A phenylalanine, the only aromatic residue of the site, sits on a strand just ahead of an acidic tail. It belongs to our target, a polymerase nucleotidyl transferase domain-containing protein from Alphaproteobacteria.

Target sequence: MTRDEVVAALRLHAELFTRFGVKGASLFGSVVRDEAKPMSDVDLMVEFLPGQPGGLFRYVELKHALEGVLGRPVDLITKNNIKPRLKERILAECLPVFGDEVCEA

Starting antibody Fv: VH: QVQLVQSGAEVKKPGASVKVSCKASGYTSTPGRTHWVRQAPGQGLEWMGTIGSDPSRTNYAQKFQGRVSMTRDTSTSTVYMELSSLRYEDTAVYYCARTGYDIGFGGRYLSYLKIDYWGQGTLVTVSS VL: QSVLTQPASVSGSPGQSITISCTGTSSDVGAYNYVSWYQQHPGKAPKLMIYEVTKRPSGVSSRFSGSKSGNTASLTISGLQAEDEADYYCFSRKPPHGYVFGGGTKLTVL

Predicted complex (target, then binder):
């Protein structure tokens, strides 16, 4: 999948983000750079509304749903859990696909 | 129709501060990301910074770091831009502008640079 | 603060097509498909004409189109009309968190 194909697929399924209490979502990594191989993981960063997603099982359910939409493995991270050394690099590559705040510091 | 209505023209002395307001009216109930853009007489558009729907999320152009502050009053759907230590070259029309959403098959989504709502502009004149 | 490079002026006759260029770098225009174009008539606020390189908002004439190749975005206006006489600005995201306008292009319709 190209960057544009991944973005289009995620935008077609924006209701998944709403259902799991996602405030914002963005791509980063090799898909954003158009360097992804056919079976590369899709790197996706999410930010949840307060109190969401409501536990580890809901988080894993979101990951699996996204993998179903994309037909590819998803490396799902939360913005609040990004290691400080990686945060600046990830935000520099940040391509929003849902919401309007996830790529802001 | 969505409208952004800005506060009126201001005349300030060098060294003073100015605070320009931008109020959303019409059908928009939840503000998106707001940009502030200025235009000196006879010159082009200059991006100053943004404030998100989360008012703690501000980003300022390097040129204005330390002199500009953007805030939001969610109860009145109003965004403010304050520029301090005014100089003669700060004489300009100041615009607020808001990012819109797009509509796809799965619902609404953010269209990152779709800045489709603009205020009427506020002339700030810095003179002695 | 950097400025995207646009020609200072372009001109055309009614019915012709014209193209306005906007040249940036691999870190802004070249990095992403996040370029928009704004039209400004004298004394008026800017109006969005094109976003995400090629998309037209509702109510913008199909005579306006956008494209990008490498670090250069282009706005093309076909079937030029007198009302198209205005200033035109490109605008791009400049990671990580900034944005940048082009210098502006005055379009004169002869």

Every structure here is a model, and every verdict on binding is a prediction drawn from that model, with nothing measured. Numbering runs sequentially along each chain, without an antibody numbering scheme. The starting design, our current lead, has no reliable pose on the target.

## Variant 1

What comes of heavy-chain p.Asp54Gln/p.Gly106Ala/p.Tyr109Phe?

Result: The variant ranks lower. CDR-H2 loses a charge, while CDR-H3 gains a methyl and loses a hydroxyl. The pose stays too uncertain for contacts to explain why.

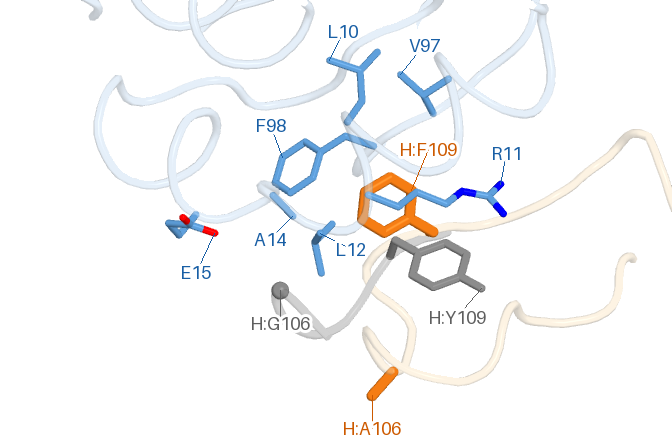
Heavy-chain p.Gly106Ala/p.Tyr109Phe near target Arg11, Val97 and Phe98, with old side chains gray, new ones orange and target residues blue. Each close-up shows one of several predicted models, with close polar atoms joined by dashes; a bond that most other predictions lack is treated as absent in the text.

## Variant 2

How does heavy-chain p.Gly106His/p.Tyr112Lys fare?

Result: Predicted binding is reduced. CDR-H3 trades a flexible glycine and an aromatic ring for polar side chains, again without a trustworthy pose.

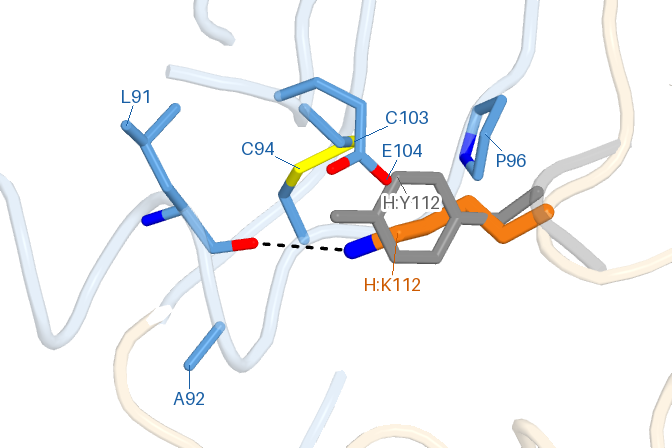
Heavy-chain p.Tyr112Lys near target Pro96, Cys103 and Glu104, with the old binder overlaid on the new pose.

## Variant 3

What about heavy-chain p.Asp54Glu/p.Arg57Tyr with light-chain p.Tyr32Leu?

Result: This combination ranks lower. It removes a positive charge from CDR-H2 and a ring from CDR-L1, but the docking remains too uncertain to interpret.

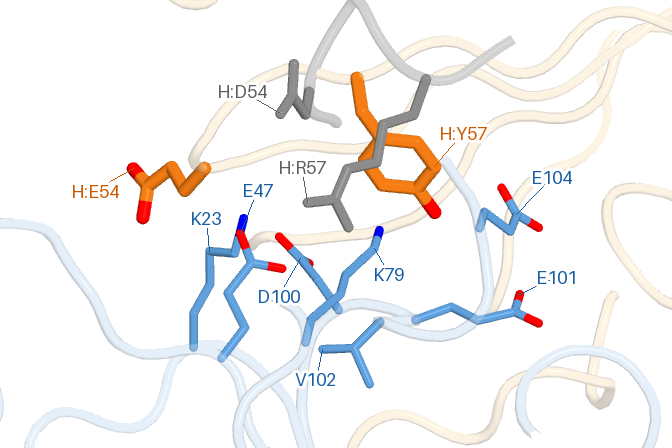
Heavy-chain p.Asp54Glu/p.Arg57Tyr near target Lys23, Glu47 and Glu101.

## Variant 4

What follows from heavy-chain p.Gly32His with light-chain p.Tyr34Gly?

Result: Predicted binding is greatly improved, and this becomes the current lead. A credible pose appears, although neither new residue, in CDR-H1 or CDR-L1, holds a steady contact with the target. The benefit may be indirect, through loop shape or the room left by the tyrosine, and we cannot divide the credit.

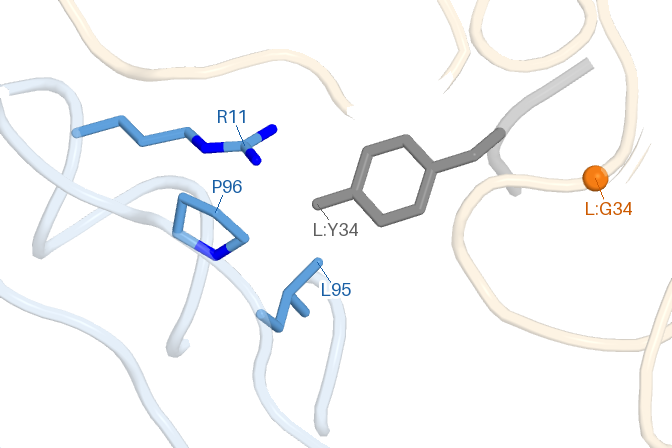
Light-chain p.Tyr34Gly near target Arg11, Leu95 and Pro96.

## Variant 5

Where does heavy-chain p.Gly104Tyr with light-chain p.Tyr32Leu rank?

Result: It ranks about level, so the lead stays. The new CDR-H3 tyrosine rests against target Arg11, which glycine only grazed. The light-chain leucine keeps target Leu95 but gives up Arg3 and Val7, and light-chain Glu52 loses its salt bridge to target Arg11. Gains and losses may cancel.

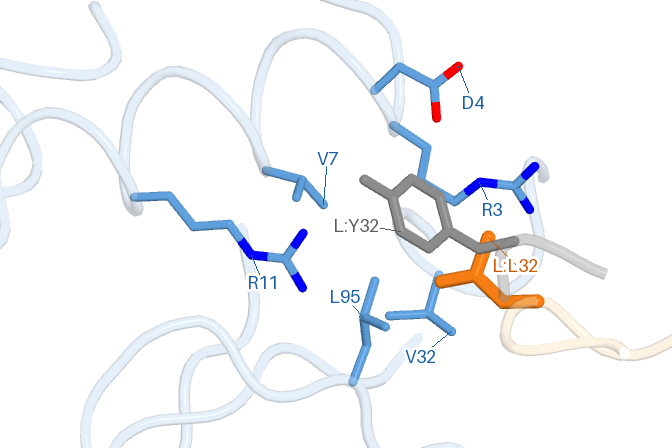
Light-chain p.Tyr32Leu near target Arg3, Val7 and Leu95.

## Variant 6

What does heavy-chain p.Ser53Thr with light-chain p.Asn33Ser do?

Result: Predicted binding is essentially unchanged. Heavy-chain position 53 brushes target Glu101 instead of Glu104, and light-chain position 33 still skims target Leu95. Conservative swaps at such light contacts plausibly matter little.

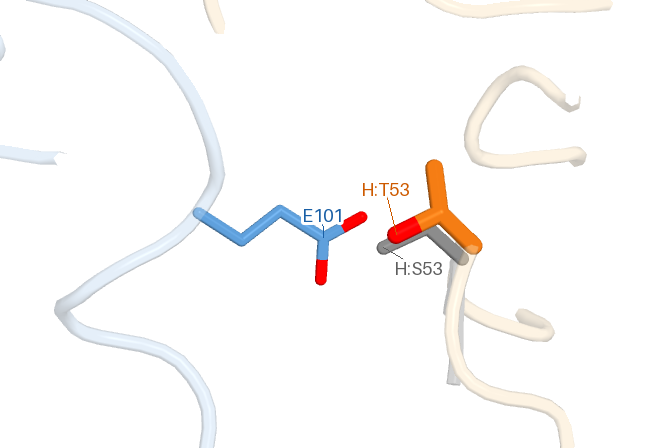
Heavy-chain p.Ser53Thr beside target Glu101, with the old binder overlaid on the new pose.

## Variant 7

How about heavy-chain p.Tyr109Ile with light-chain p.Tyr32Asn/p.His97Asn?

Result: The design ranks lower. Isoleucine keeps the tyrosine's contacts with target Arg11, Val97 and Phe98, and adds Pro96. Light-chain Asn32 hydrogen-bonds to target Arg3 but leaves Val7 and Leu95, while light-chain Asn97 leaves target Leu91. Lost hydrophobic cover may be the cost, along with the broken salt bridge from light-chain Glu52 to target Arg11.

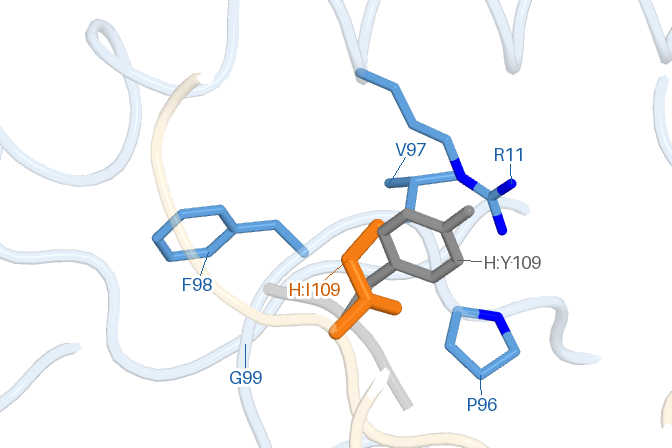
Heavy-chain p.Tyr109Ile against target Arg11, Pro96, Val97 and Phe98.

## Variant 8

What happens with light-chain p.Asn33Gly/p.Gly34Tyr?

Result: Predicted binding is reduced. Light-chain position 33 loses its faint touch on target Leu95, and the restored tyrosine now lies against that residue. Neighbouring light-chain Tyr32 shifts from target Arg3 and Val7 to Val32 and Glu93. Bulk at light-chain position 34 may displace the loop, though the new glycine could also contribute.

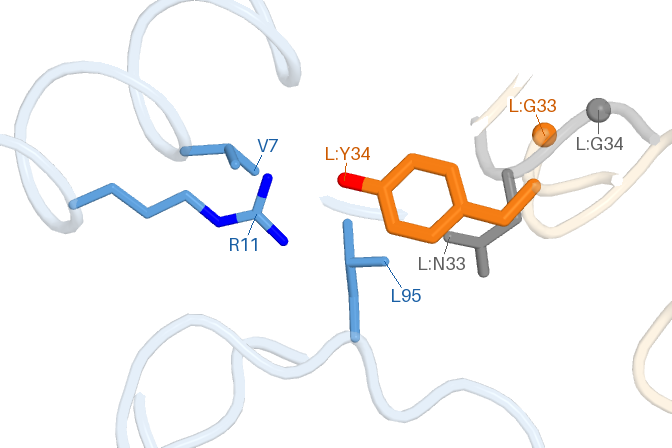
Light-chain p.Asn33Gly/p.Gly34Tyr near target Val7, Arg11 and Leu95.

## Variant 9

What do we expect from heavy-chain p.Gly104Val/p.Phe105Gly with light-chain p.Tyr99Arg?

Result: The variant ranks far higher and becomes the current lead. Valine settles against target Arg11 and Leu12, taking over the Leu12 contact from the removed phenylalanine. In CDR-L3, arginine forms a salt bridge with target Glu104, where tyrosine had no steady partner. Heavy-chain Ser53 and Tyr109 also gain hydrogen bonds to target Glu101 and Arg11, respectively. Compact packing and charge pairing probably help, but no substitution is isolated.

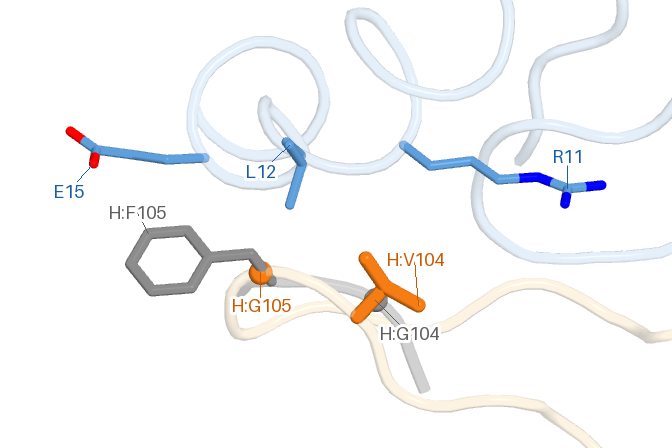
Heavy-chain p.Gly104Val/p.Phe105Gly near target Arg11, Leu12 and Glu15.

## Variant 10

What is the effect of heavy-chain p.Ile103Tyr/p.Leu110Asp?

Result: The ranking hardly moves. Heavy-chain position 103 has no steady target contact either way. Aspartate drops the leucine's packing on target Glu101 but keeps the backbone hydrogen bond to Gly99, which needs no particular side chain and may explain the tolerance.

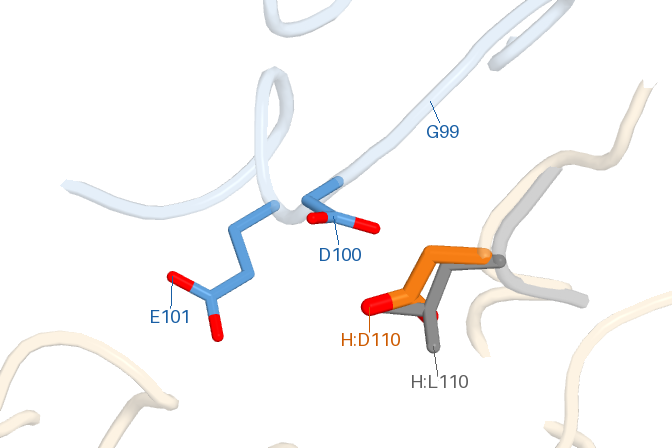
Heavy-chain p.Leu110Asp beside target Gly99, Asp100 and Glu101.

## Variant 11

How does heavy-chain p.Arg57Trp with light-chain p.Tyr32Ser compare?

Result: Predicted binding is reduced. Despite nearby target Lys23 and Lys79, the arginine made a salt bridge with Glu47 and a hydrogen bond to the Glu101 backbone. Tryptophan lies on target Glu104 and Ala105 instead, and heavy-chain Ser53 lets go of target Glu101. The light-chain serine also abandons target Leu95, so either polar or hydrophobic losses could be responsible.

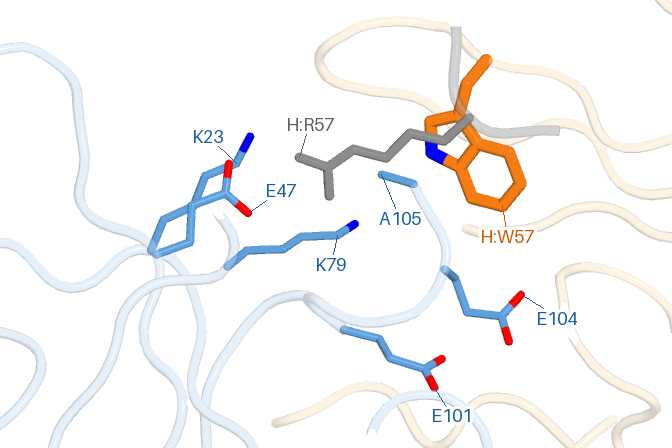
Heavy-chain p.Arg57Trp near target Glu47, Glu101, Glu104 and Ala105.

## Variant 12

And heavy-chain p.Thr58Ile with light-chain p.His97Asn?

Result: Predicted binding is about the same. Neither heavy-chain side chain engages the target. Asparagine gives up the histidine's packing on target Leu91 and only brushes Ala105, suggesting that this CDR-L3 contact is dispensable.

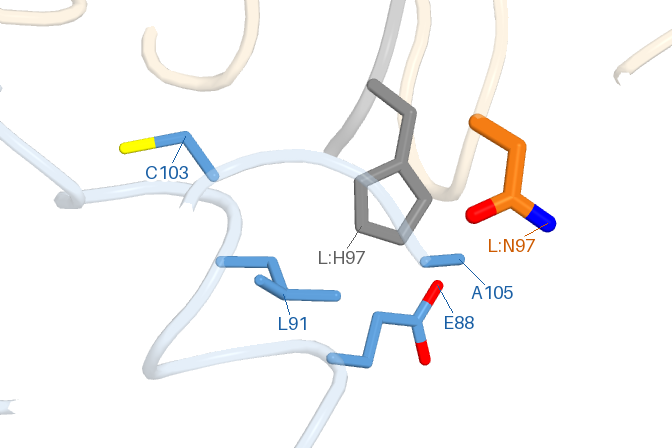
Light-chain p.His97Asn near target Leu91 and Ala105.

## Variant 13

Where does heavy-chain p.Leu110Asp with light-chain p.Ala31Gly/p.Pro95Gly land?

Result: It ranks alongside the current lead. Aspartate again preserves the backbone bond to target Gly99, and the light-chain glycines replace residues with little or no target contact. Heavy-chain Arg33 loses its salt bridge to target Glu101, perhaps offset by a new hydrogen bond from light-chain Asn33 to the target Cys94 backbone.

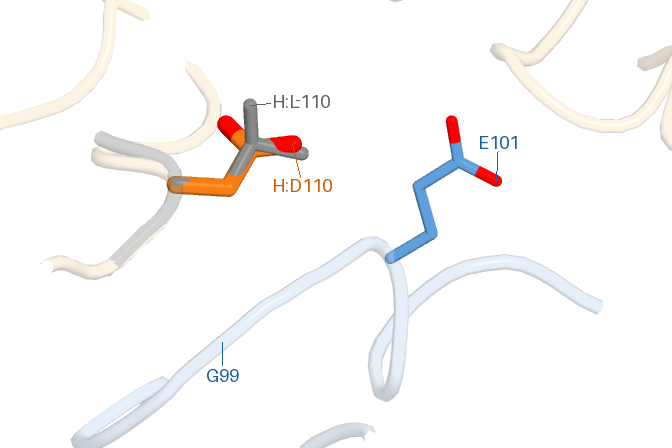
Heavy-chain p.Leu110Asp beside target Gly99 and Glu101.

## Variant 14

What should we make of heavy-chain p.Gly107Pro with light-chain p.Arg99Lys?

Result: The pair ranks lower. Lysine keeps the salt bridge to target Glu104, and proline packs against target Ala14 and Phe98, where glycine merely grazed Ala14. However, heavy-chain Val104 comes off target Arg11 and Leu12. A rigid proline may reshape CDR-H3, though the lysine cannot be cleared of blame.

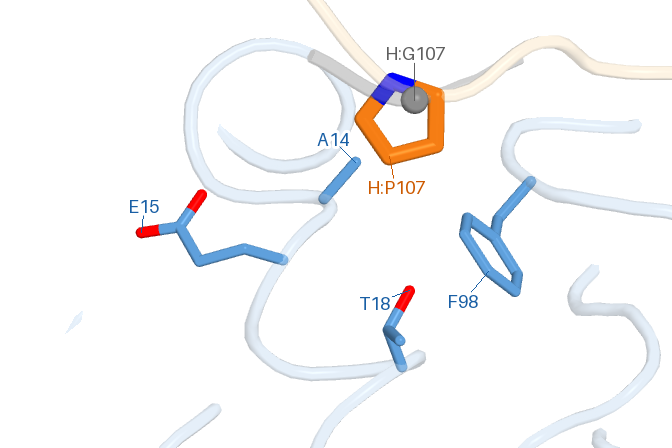
Heavy-chain p.Gly107Pro near target Ala14 and Phe98.

## Variant 15

What results from heavy-chain p.Tyr109Ser with light-chain p.Pro96Trp/p.His97Tyr?

Result: Predicted binding is sharply reduced. Serine still hydrogen-bonds to target Arg11, but of the tyrosine's packing on Arg11, Pro96, Val97 and Phe98, only Val97 remains. The light-chain aromatics add packing on target Glu88, Cys103 and Glu104, while light-chain Glu52 loses its salt bridge to target Arg11. Uncovering the hydrophobic strand is a likely cost, though crowding in CDR-L3 is also possible.

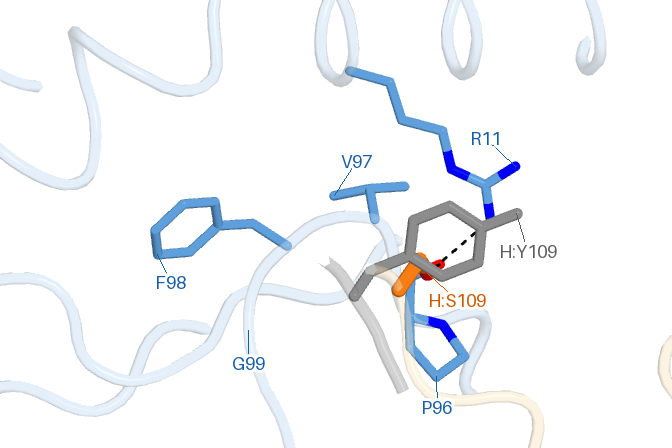
Heavy-chain p.Tyr109Ser near target Arg11, Pro96, Val97 and Phe98.

## Variant 16

How does heavy-chain p.Arg57Phe with light-chain p.Arg93Gln/p.His97Glu perform?

Result: It ranks far lower. Like tryptophan, phenylalanine trades the bonds to target Glu47 and Glu101 for packing on Glu104 and Ala105. Light-chain Gln93 loses the arginine's hydrogen bond to the target Ala92 backbone, and light-chain Glu97 keeps target Leu91 but not Ala105. Heavy-chain Ser53 and Asn59 also lose their bonds to the tail. Making the binder more negative probably suits this acidic region poorly.

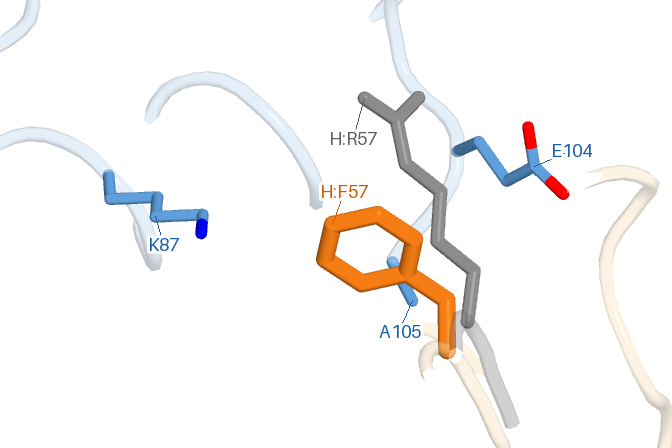
Heavy-chain p.Arg57Phe near target Glu104 and Ala105, with the old binder overlaid on the new pose.

## Variant 17

What does heavy-chain p.Thr50Tyr/p.Arg108Lys bring?

Result: Predicted binding is greatly reduced. Lysine retains the backbone hydrogen bond to target Gly99. Tyrosine just reaches target Glu104, where threonine had no steady contact, while heavy-chain Ser53 and Arg57 lose their hydrogen bonds to target Glu101. The larger ring may push CDR-H2 off the tail, but it was not tested alone.

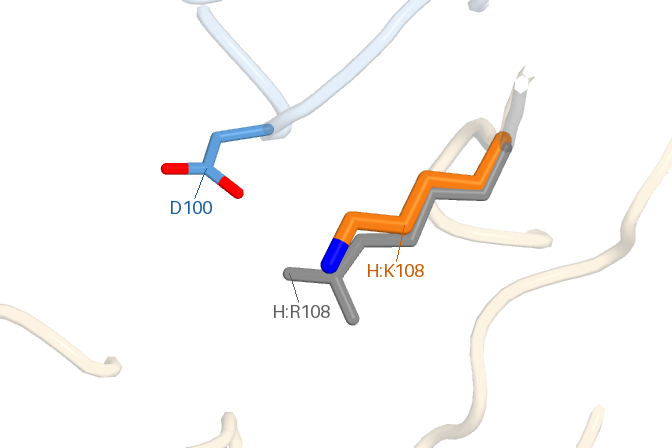
Heavy-chain p.Arg108Lys beside target Asp100.

## What does this target want?

The best design is variant 9, carrying heavy-chain p.Gly32His/p.Gly104Val/p.Phe105Gly and light-chain p.Tyr34Gly/p.Tyr99Arg. It ranks far above the start, with a moderately confident predicted interface.

Final sequence: VH: QVQLVQSGAEVKKPGASVKVSCKASGYTSTPHRTHWVRQAPGQGLEWMGTIGSDPSRTNYAQKFQGRVSMTRDTSTSTVYMELSSLRYEDTAVYYCARTGYDIVGGGRYLSYLKIDYWGQGTLVTVSS VL: QSVLTQPASVSGSPGQSITISCTGTSSDVGAYNGVSWYQQHPGKAPKLMIYEVTKRPSGVSSRFSGSKSGNTASLTISGLQAEDEADYYCFSRKPPHGRVFGGGTKLTVL

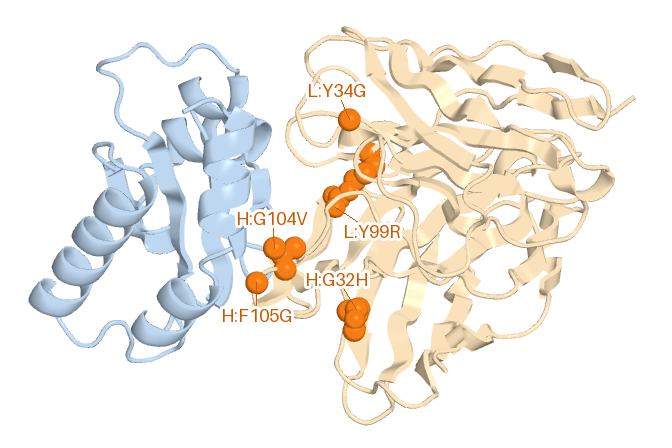
The final complex, with the target pale blue, the binder pale orange and side chains that differ from the start as orange spheres.

Since substitutions came in groups, preferences at single positions remain inferences. Along the acidic tail, the predictions favor positive charges and hydrogen-bond donors. Heavy-chain Arg33 pairs with target Glu101 and Glu104, heavy-chain Arg57 with target Glu47, and light-chain Arg99 with target Glu104. Heavy-chain Ser53, Asn59 and Tyr101 bond to target Glu101, Glu104 and Asp100, respectively.

On the helix and strand, they favor hydrophobic cover: heavy-chain Tyr109 across target Arg11 and Pro96 to Phe98, compact heavy-chain Val104 against target Arg11 and Leu12, and tyrosine or perhaps leucine at light-chain position 32 on target Leu95. Light-chain Glu52 supplies the counter-charge for target Arg11. Heavy-chain positions 108 and 110 hold target Gly99 through their backbones, and the latter tolerates aspartate.

The predictions lean against aromatics at heavy-chain positions 50 and 57, proline at 107, serine at 109, and restoring tyrosine at light-chain position 34. Above all, they disfavor adding contacts in ways that loosen the hydrogen bonds to the tail or uncover the hydrophobic strand.